# Varying a nanobody against the thioredoxin domain of DnaJ homolog subfamily C member 10

The target is a thioredoxin domain of Xenopus laevis DnaJ homolog subfamily C member 10.

Target sequence: HVITLGPTNFPGKDRDTWLVDFFAPWCPPCRALLPELRIASKRLFGQIKFGTLDCTIHEGLCNMHNIRAYPTTVVFNHSNIHEYAGHNNAEEILEFIEDL

Starting nanobody, numbered sequentially along the chain: EVQLVESGGGLVQPGGSLTLSCAASGFTFSINSMAWYRQAPGKKRELVAGIDSEDDTYYMDSVKGRFTISRDNAKNSVYLQMNSLRAEDTAVYYCATMLRVPSSNPRVVSYDILWGQGTLVTVSS

This is the structural model for those sequences.
Amino acid sequence: HVITLGPTNFPGKDRDTWLVDFFAPWCPPCRALLPELRIASKRLFGQIKFGTLDCTIHEGLCNMHNIRAYPTTVVFNHSNIHEYAGHNNAEEILEFIEDL
Amino acid sequence: EVQLVESGGGLVQPGGSLTLSCAASGFTFSINSMAWYRQAPGKKRELVAGIDSEDDTYYMDSVKGRFTISRDNAKNSVYLQMNSLRAEDTAVYYCATMLRVPSSNPRVVSYDILWGQGTLVTVSS
């Protein structure tokens, strides 16, 4: 349910709503976030697509989206972009999405 | 008024070159990342190239080495130099940026995407 993203499948090419986790592999909080994303993706299955993007591989793409720290969770909804600045757990991520 | 206006599109033969320009107004250009997207008929819009406020650049794989994005903060303009053009580069090209907008939730930073109206590039014999 969580898709590995790169330049060819990055959100903005369709009308789906995406939650993207921008991460670095060496980052301990990034590793802790992944199970939380899996929980959230199951609860929102069919509603929102979930993806991860490795900023050590795709540095330029991350810079274009103002990613300054890892992990950073961002929702892409057509022409709107919403960066989450809360705690990295499934319940708070679900609340963030619901409040959008 | 906040706007982006593209220019420089046209008809060009394969192997030719074009320079696209995008003039920005109504926002603080120098602190915003700028991007070029393109959309061919019946296809989804795709990110072609980008440049941030520190002049770091991004290119999609199929245009690396052929296209160059640049910016001129004094003219509030971003450019896309397109060389060695191919038929597959035929599309409407759009300039875009992310504009920060107010959010009532302090745990959220929100942006709107501002698009230009586009400029048509046709690569044909």

All structures and mutation effects described here come from computational prediction, not measurement.

## 1. Y111->F

Binder Y111, in CDR3, packs against target I81 and shares a backbone hydrogen bond with it. What happens when Y111->F removes its hydroxyl?

The mutation is predicted to impair binding. The candidate has no reliable placement on the target, which suggests that the hydroxyl matters, although the I81 contacts do not explain why.

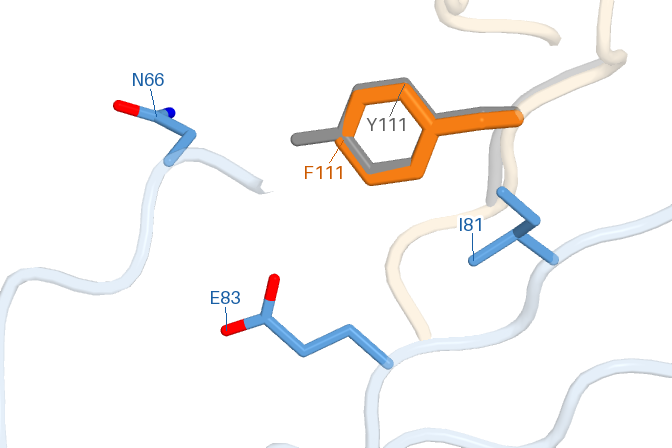
Y111->F near target N66, I81 and E83, with the old side chain in gray, the new one in orange and target residues in blue. Only one of the repeated predictions is pictured each time, with dashes for its possible hydrogen bonds; the description keeps to bonds found in a majority of the models.

## 2. N105->E

In CDR3, binder N105 only grazes target D99. Does N105->E matter at so light a contact?

It is predicted to impair binding, and the modelled complex becomes uncertain. Repulsion between the new glutamate and the acidic D99 is a plausible cause.

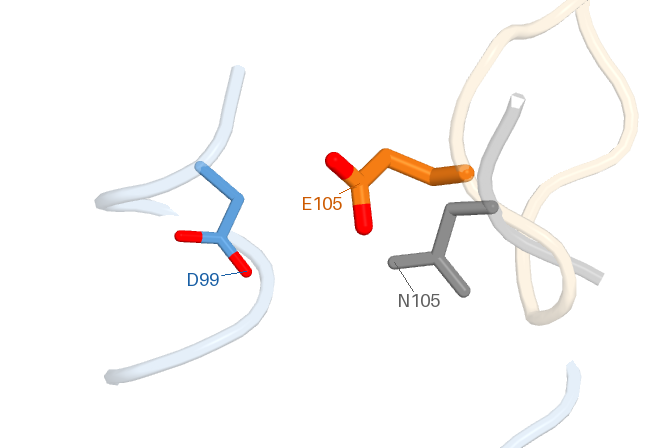
N105->E beside target D99.

## 3. Y58->F

Binder Y58, in CDR2, rests on G60 and L61 in a target helix. How does this tyrosine respond to Y58->F?

Predicted binding is essentially unchanged, so Y58 stays. Phenylalanine keeps both contacts and adds target P7 and M64, while binder V108 gains packing against target H82. The ring, rather than the hydroxyl, probably does the work here.

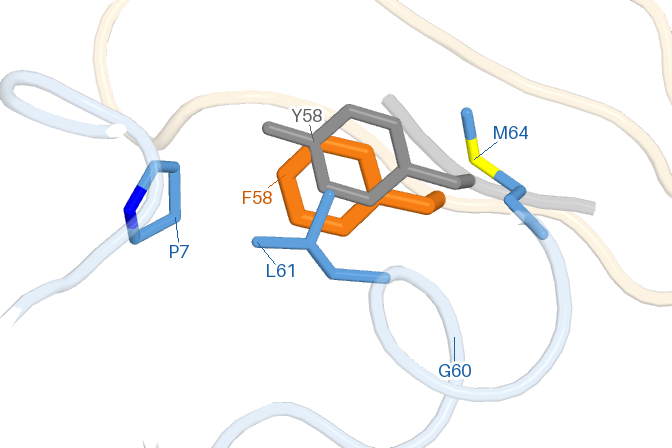
Y58->F among target P7, G60, L61 and M64.

## 4. V108->N

The binder's CDR3 sets V108 against target F96. What follows from V108->N, which brings in a polar side chain of similar size?

The swap is predicted to impair binding. No dependable arrangement emerges, perhaps because an amide is costly to strip of water and a poor partner for the hydrophobic ring of F96.

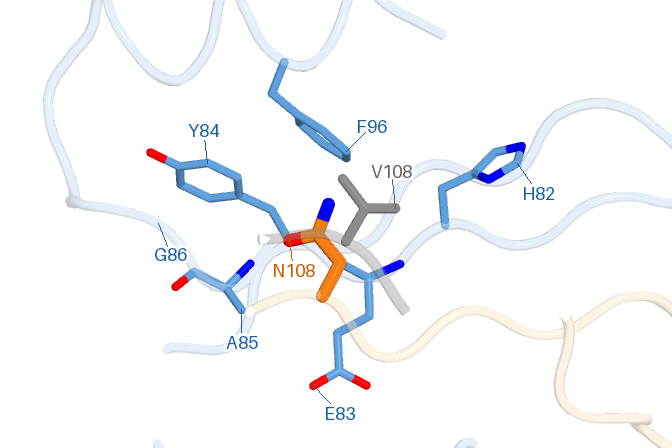
V108->N, with the variant laid onto the earlier design's pose, near target H82, E83, Y84, A85, G86 and F96.

## 5. V109->K

Binder V109, also in CDR3, forms a backbone hydrogen bond with E83 in a target strand. What does V109->K do?

It is predicted to improve binding, and this candidate becomes the best design so far. Lysine keeps the bond and also lies against E83, where opposite charges likely attract. Elsewhere, binder V108 gains packing with target H82, and binder I113 loses its packing with target S79.

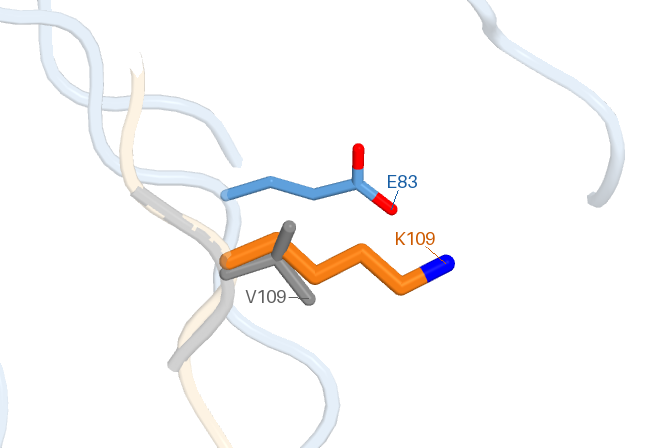
V109->K beside target E83.

## 6. S110->F

Next along CDR3, binder S110 hydrogen-bonds to target H82. How does the aromatic ring of S110->F fare here?

The mutation is predicted to impair binding severely, and the nanobody no longer docks convincingly. Phenylalanine cannot supply serine's hydroxyl and may also crowd the target strand.

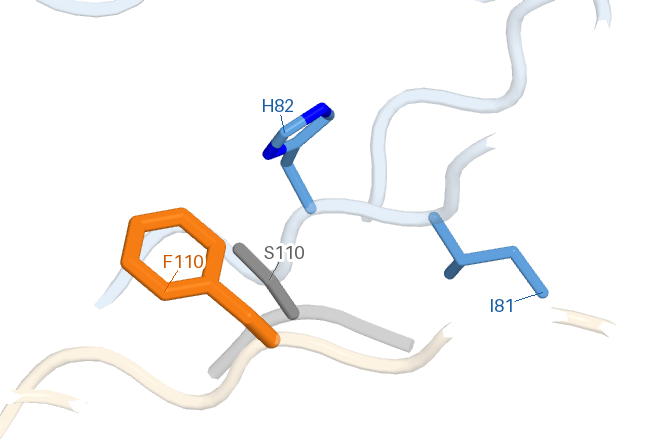
S110->F near target I81 and H82.

## 7. Y111->F

Binder Y111 still has its backbone bond and packing with target I81. What does Y111->F do now that the binder carries K109?

Here it is predicted to impair binding greatly. The placement is again unreliable, so the lysine apparently cannot make up for the missing hydroxyl.

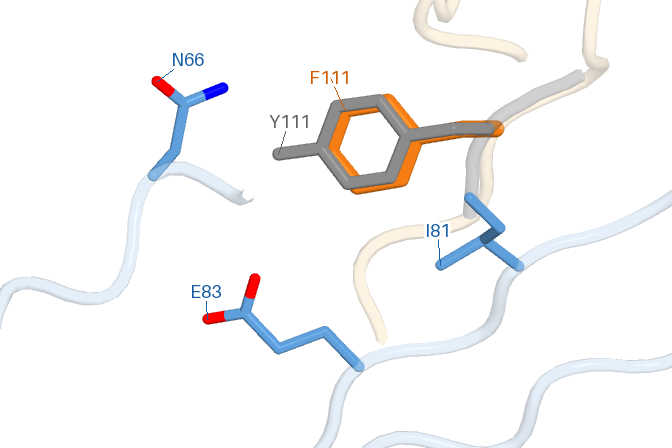
Y111->F with target N66, I81 and E83.

## 8. S33->F

In the best design so far, CDR1 residue S33 lightly brushes target N63, M64 and N66. What comes of enlarging it with S33->F?

The larger residue is predicted to impair binding sharply. With no trustworthy complex to inspect, one possibility is that a ring lacks room beside the target helix.

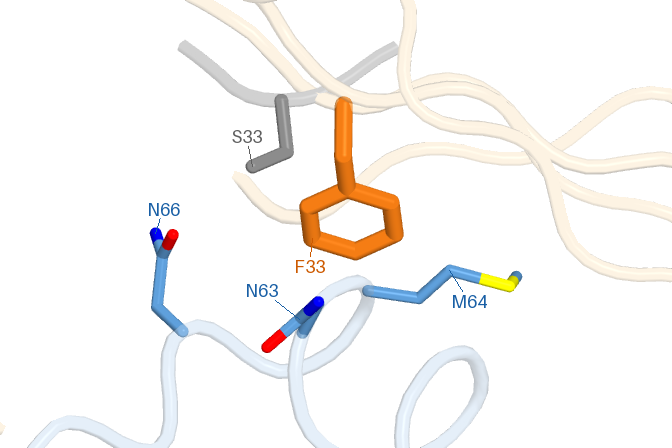
S33->F near target N63, M64 and N66.

## 9. Y111->Q

Binder Y111, lying against target I81, is both aromatic and polar. What if Y111->Q offers a polar group without the ring?

This is predicted to impair binding heavily, leaving the binding mode unresolved. Taken with the phenylalanine candidates, it suggests that the position needs both ring and hydroxyl.

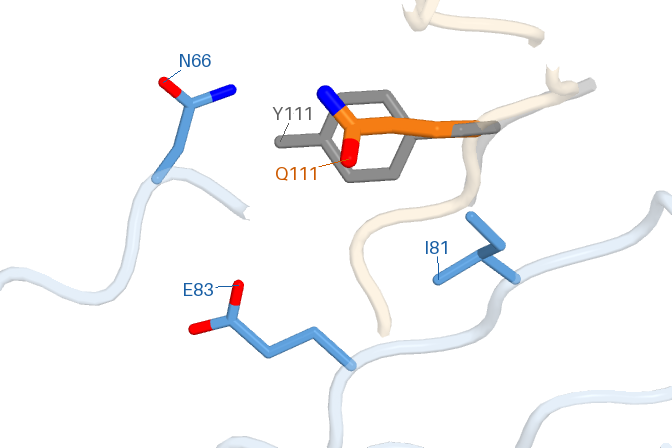
Y111->Q with target N66, I81 and E83.

## 10. M34->F

Binder M34, in CDR1, makes only glancing contact with target M64. Does M34->F change anything?

It is predicted to impair binding. Phenylalanine touches M64 just as faintly, while binder R45 now sits near the like-charged target K13. The rigid ring may shift the nanobody without adding useful packing.

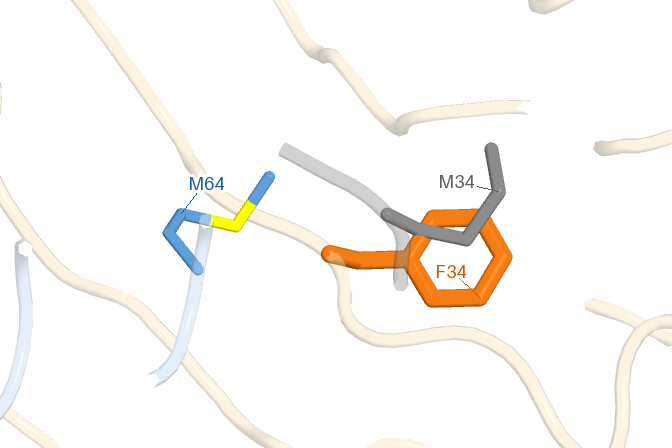
M34->F beside target M64.

## 11. S110->L

Binder S110 retains its hydrogen bond to target H82. How does S110->L, with its branched aliphatic side chain, compare?

Leucine is predicted to impair binding drastically, and no clear docking remains. Both replacements for this serine are larger and nonpolar, so crowding, the lost hydrogen bond or both could be responsible.

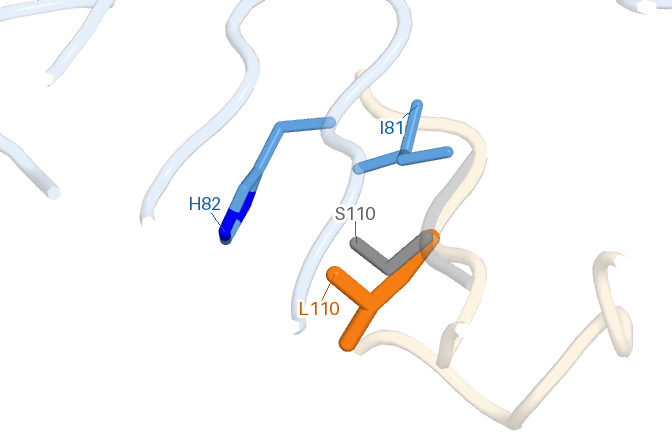
S110->L near target I81 and H82.

## 12. D112->K

In CDR3, binder D112 hydrogen-bonds to target N80. What is the effect of reversing its charge with D112->K?

The reversal is predicted to improve binding, so K112 joins K109 in the best design so far. The new lysine only skims target S79 and N80. Binder I113 regains its packing with S79, and binder R45 approaches the like-charged target K13. These contacts do not clearly explain the gain, but the aspartate's bond appears dispensable.

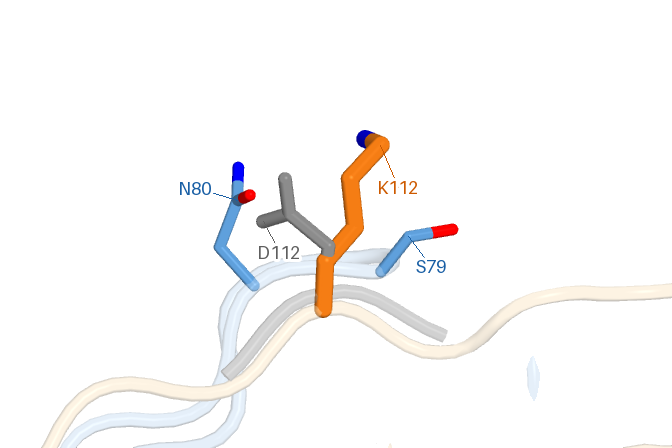
D112->K beside target S79 and N80.

## 13. D56->R

Binder D56, in CDR2, has no consistent contact with the target. Does D56->R make a difference?

It is predicted to improve binding greatly and is carried forward with both lysines. Arginine lies against N63 in the target helix, and binder framework residue K44 gains packing with target K13. The longer side chain probably reaches a surface that aspartate cannot.

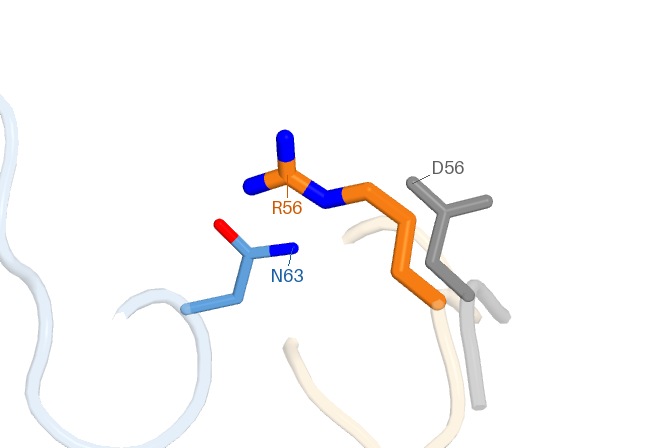
D56->R beside target N63.

## 14. K109->N

Binder K109 meets target E83 through both packing and a backbone hydrogen bond. Where does the shorter, neutral side chain of K109->N leave the design?

The change is predicted to impair binding. The backbone bond survives but the E83 packing goes, as does that of binder K44 with target K13 and binder R56 with target N63. Like valine, asparagine lacks the length and charge that seem to suit E83.

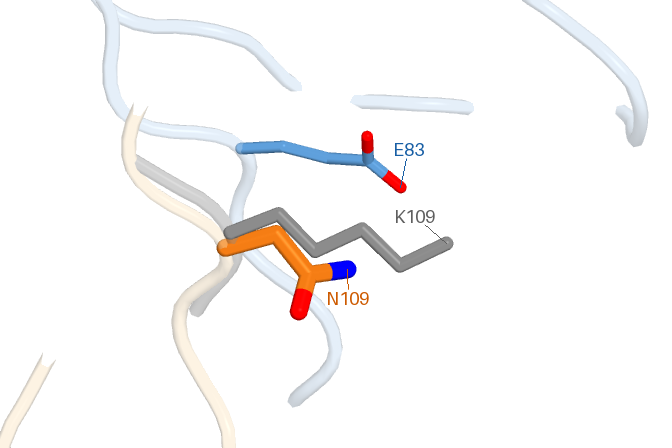
K109->N beside target E83.

## 15. R56->K

Binder R56 rests against target N63. What happens with R56->K, which keeps the positive charge?

Lysine is predicted to impair binding relative to arginine. It finds no lasting contact, binder K44 loses its packing with target K13, and binder R45 moves near that same positive residue. Charge alone seems insufficient, and arginine's flat guanidinium group may better match the amide of N63.

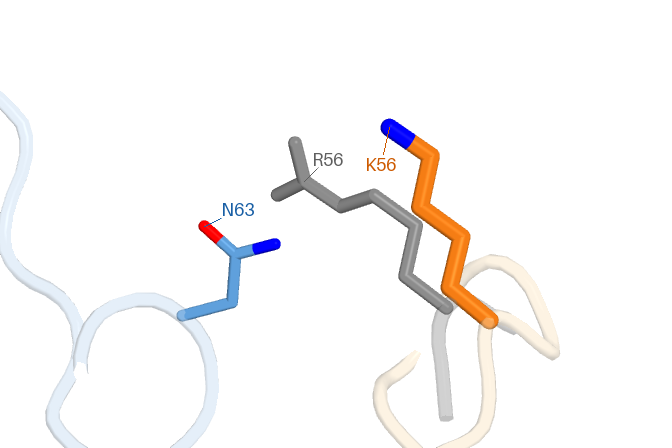
R56->K beside target N63.

## 16. G50->L

In CDR2, binder G50 scarcely reaches target M64. What does adding a side chain through G50->L bring?

The addition is predicted to impair binding strongly. Leucine packs against target N63 and M64, binder Y37 and L47 meet target M64 and G60 respectively, and binder K112 hydrogen-bonds to target N80. However, binder K44, R56 and M98 lose their packing with target K13, N63 and I81, respectively. The added bulk likely pushes the nanobody into a less favorable position despite the new contacts.

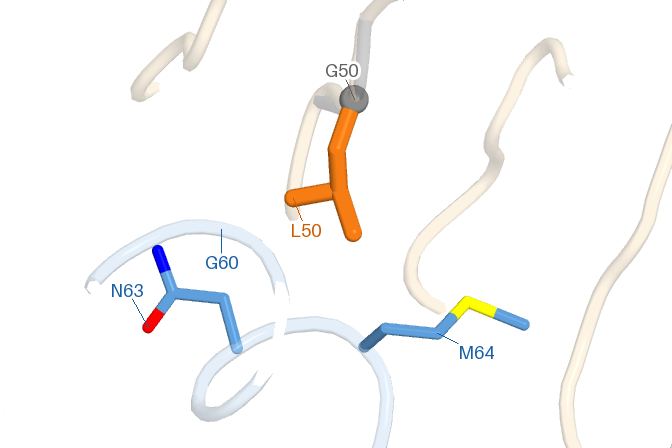
G50->L, with the old binder laid onto the new pose, near target G60, N63 and M64.

## The final design and what the predictions favor

The best design overall is candidate 13, which carries D56->R, V109->K and D112->K. Together they are predicted to improve binding greatly over the start.

Final sequence: EVQLVESGGGLVQPGGSLTLSCAASGFTFSINSMAWYRQAPGKKRELVAGIDSEDRTYYMDSVKGRFTISRDNAKNSVYLQMNSLRAEDTAVYYCATMLRVPSSNPRVKSYKILWGQGTLVTVSS

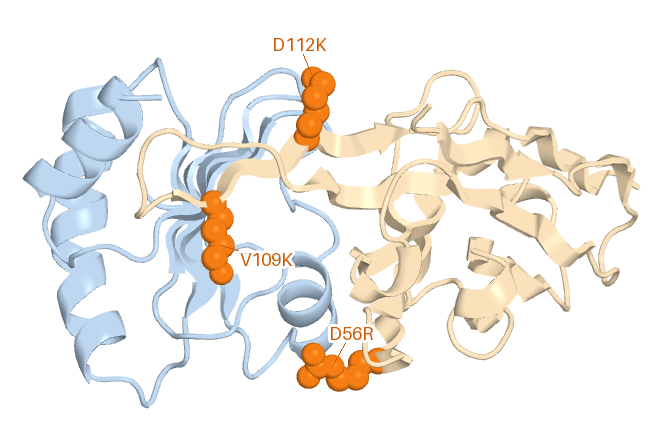
The whole final complex, with the target pale blue, the binder pale orange and the side chains that differ from the start as orange spheres.

The predictions favor a CDR3 that runs along the target strand, with binder K109, Y111 and I113 making backbone hydrogen bonds to target E83, I81 and S79. In this stretch they prefer hydrophobic valine at binder position 108 against target F96, a long positive side chain at 109, a small hydrogen-bonding serine at 110 and tyrosine at 111. Lysine is favored over aspartate at 112, for unclear reasons.

At the target helix, they favor arginine at binder position 56 against target N63 and an aromatic ring at 58 against target G60 and L61. Binder M98, which is not varied, bridges helix and strand through target H65 and I81.

The predictions disfavor bulky side chains at binder positions 33, 50 and 110, phenylalanine at 34, and a negative charge at 105 near target D99.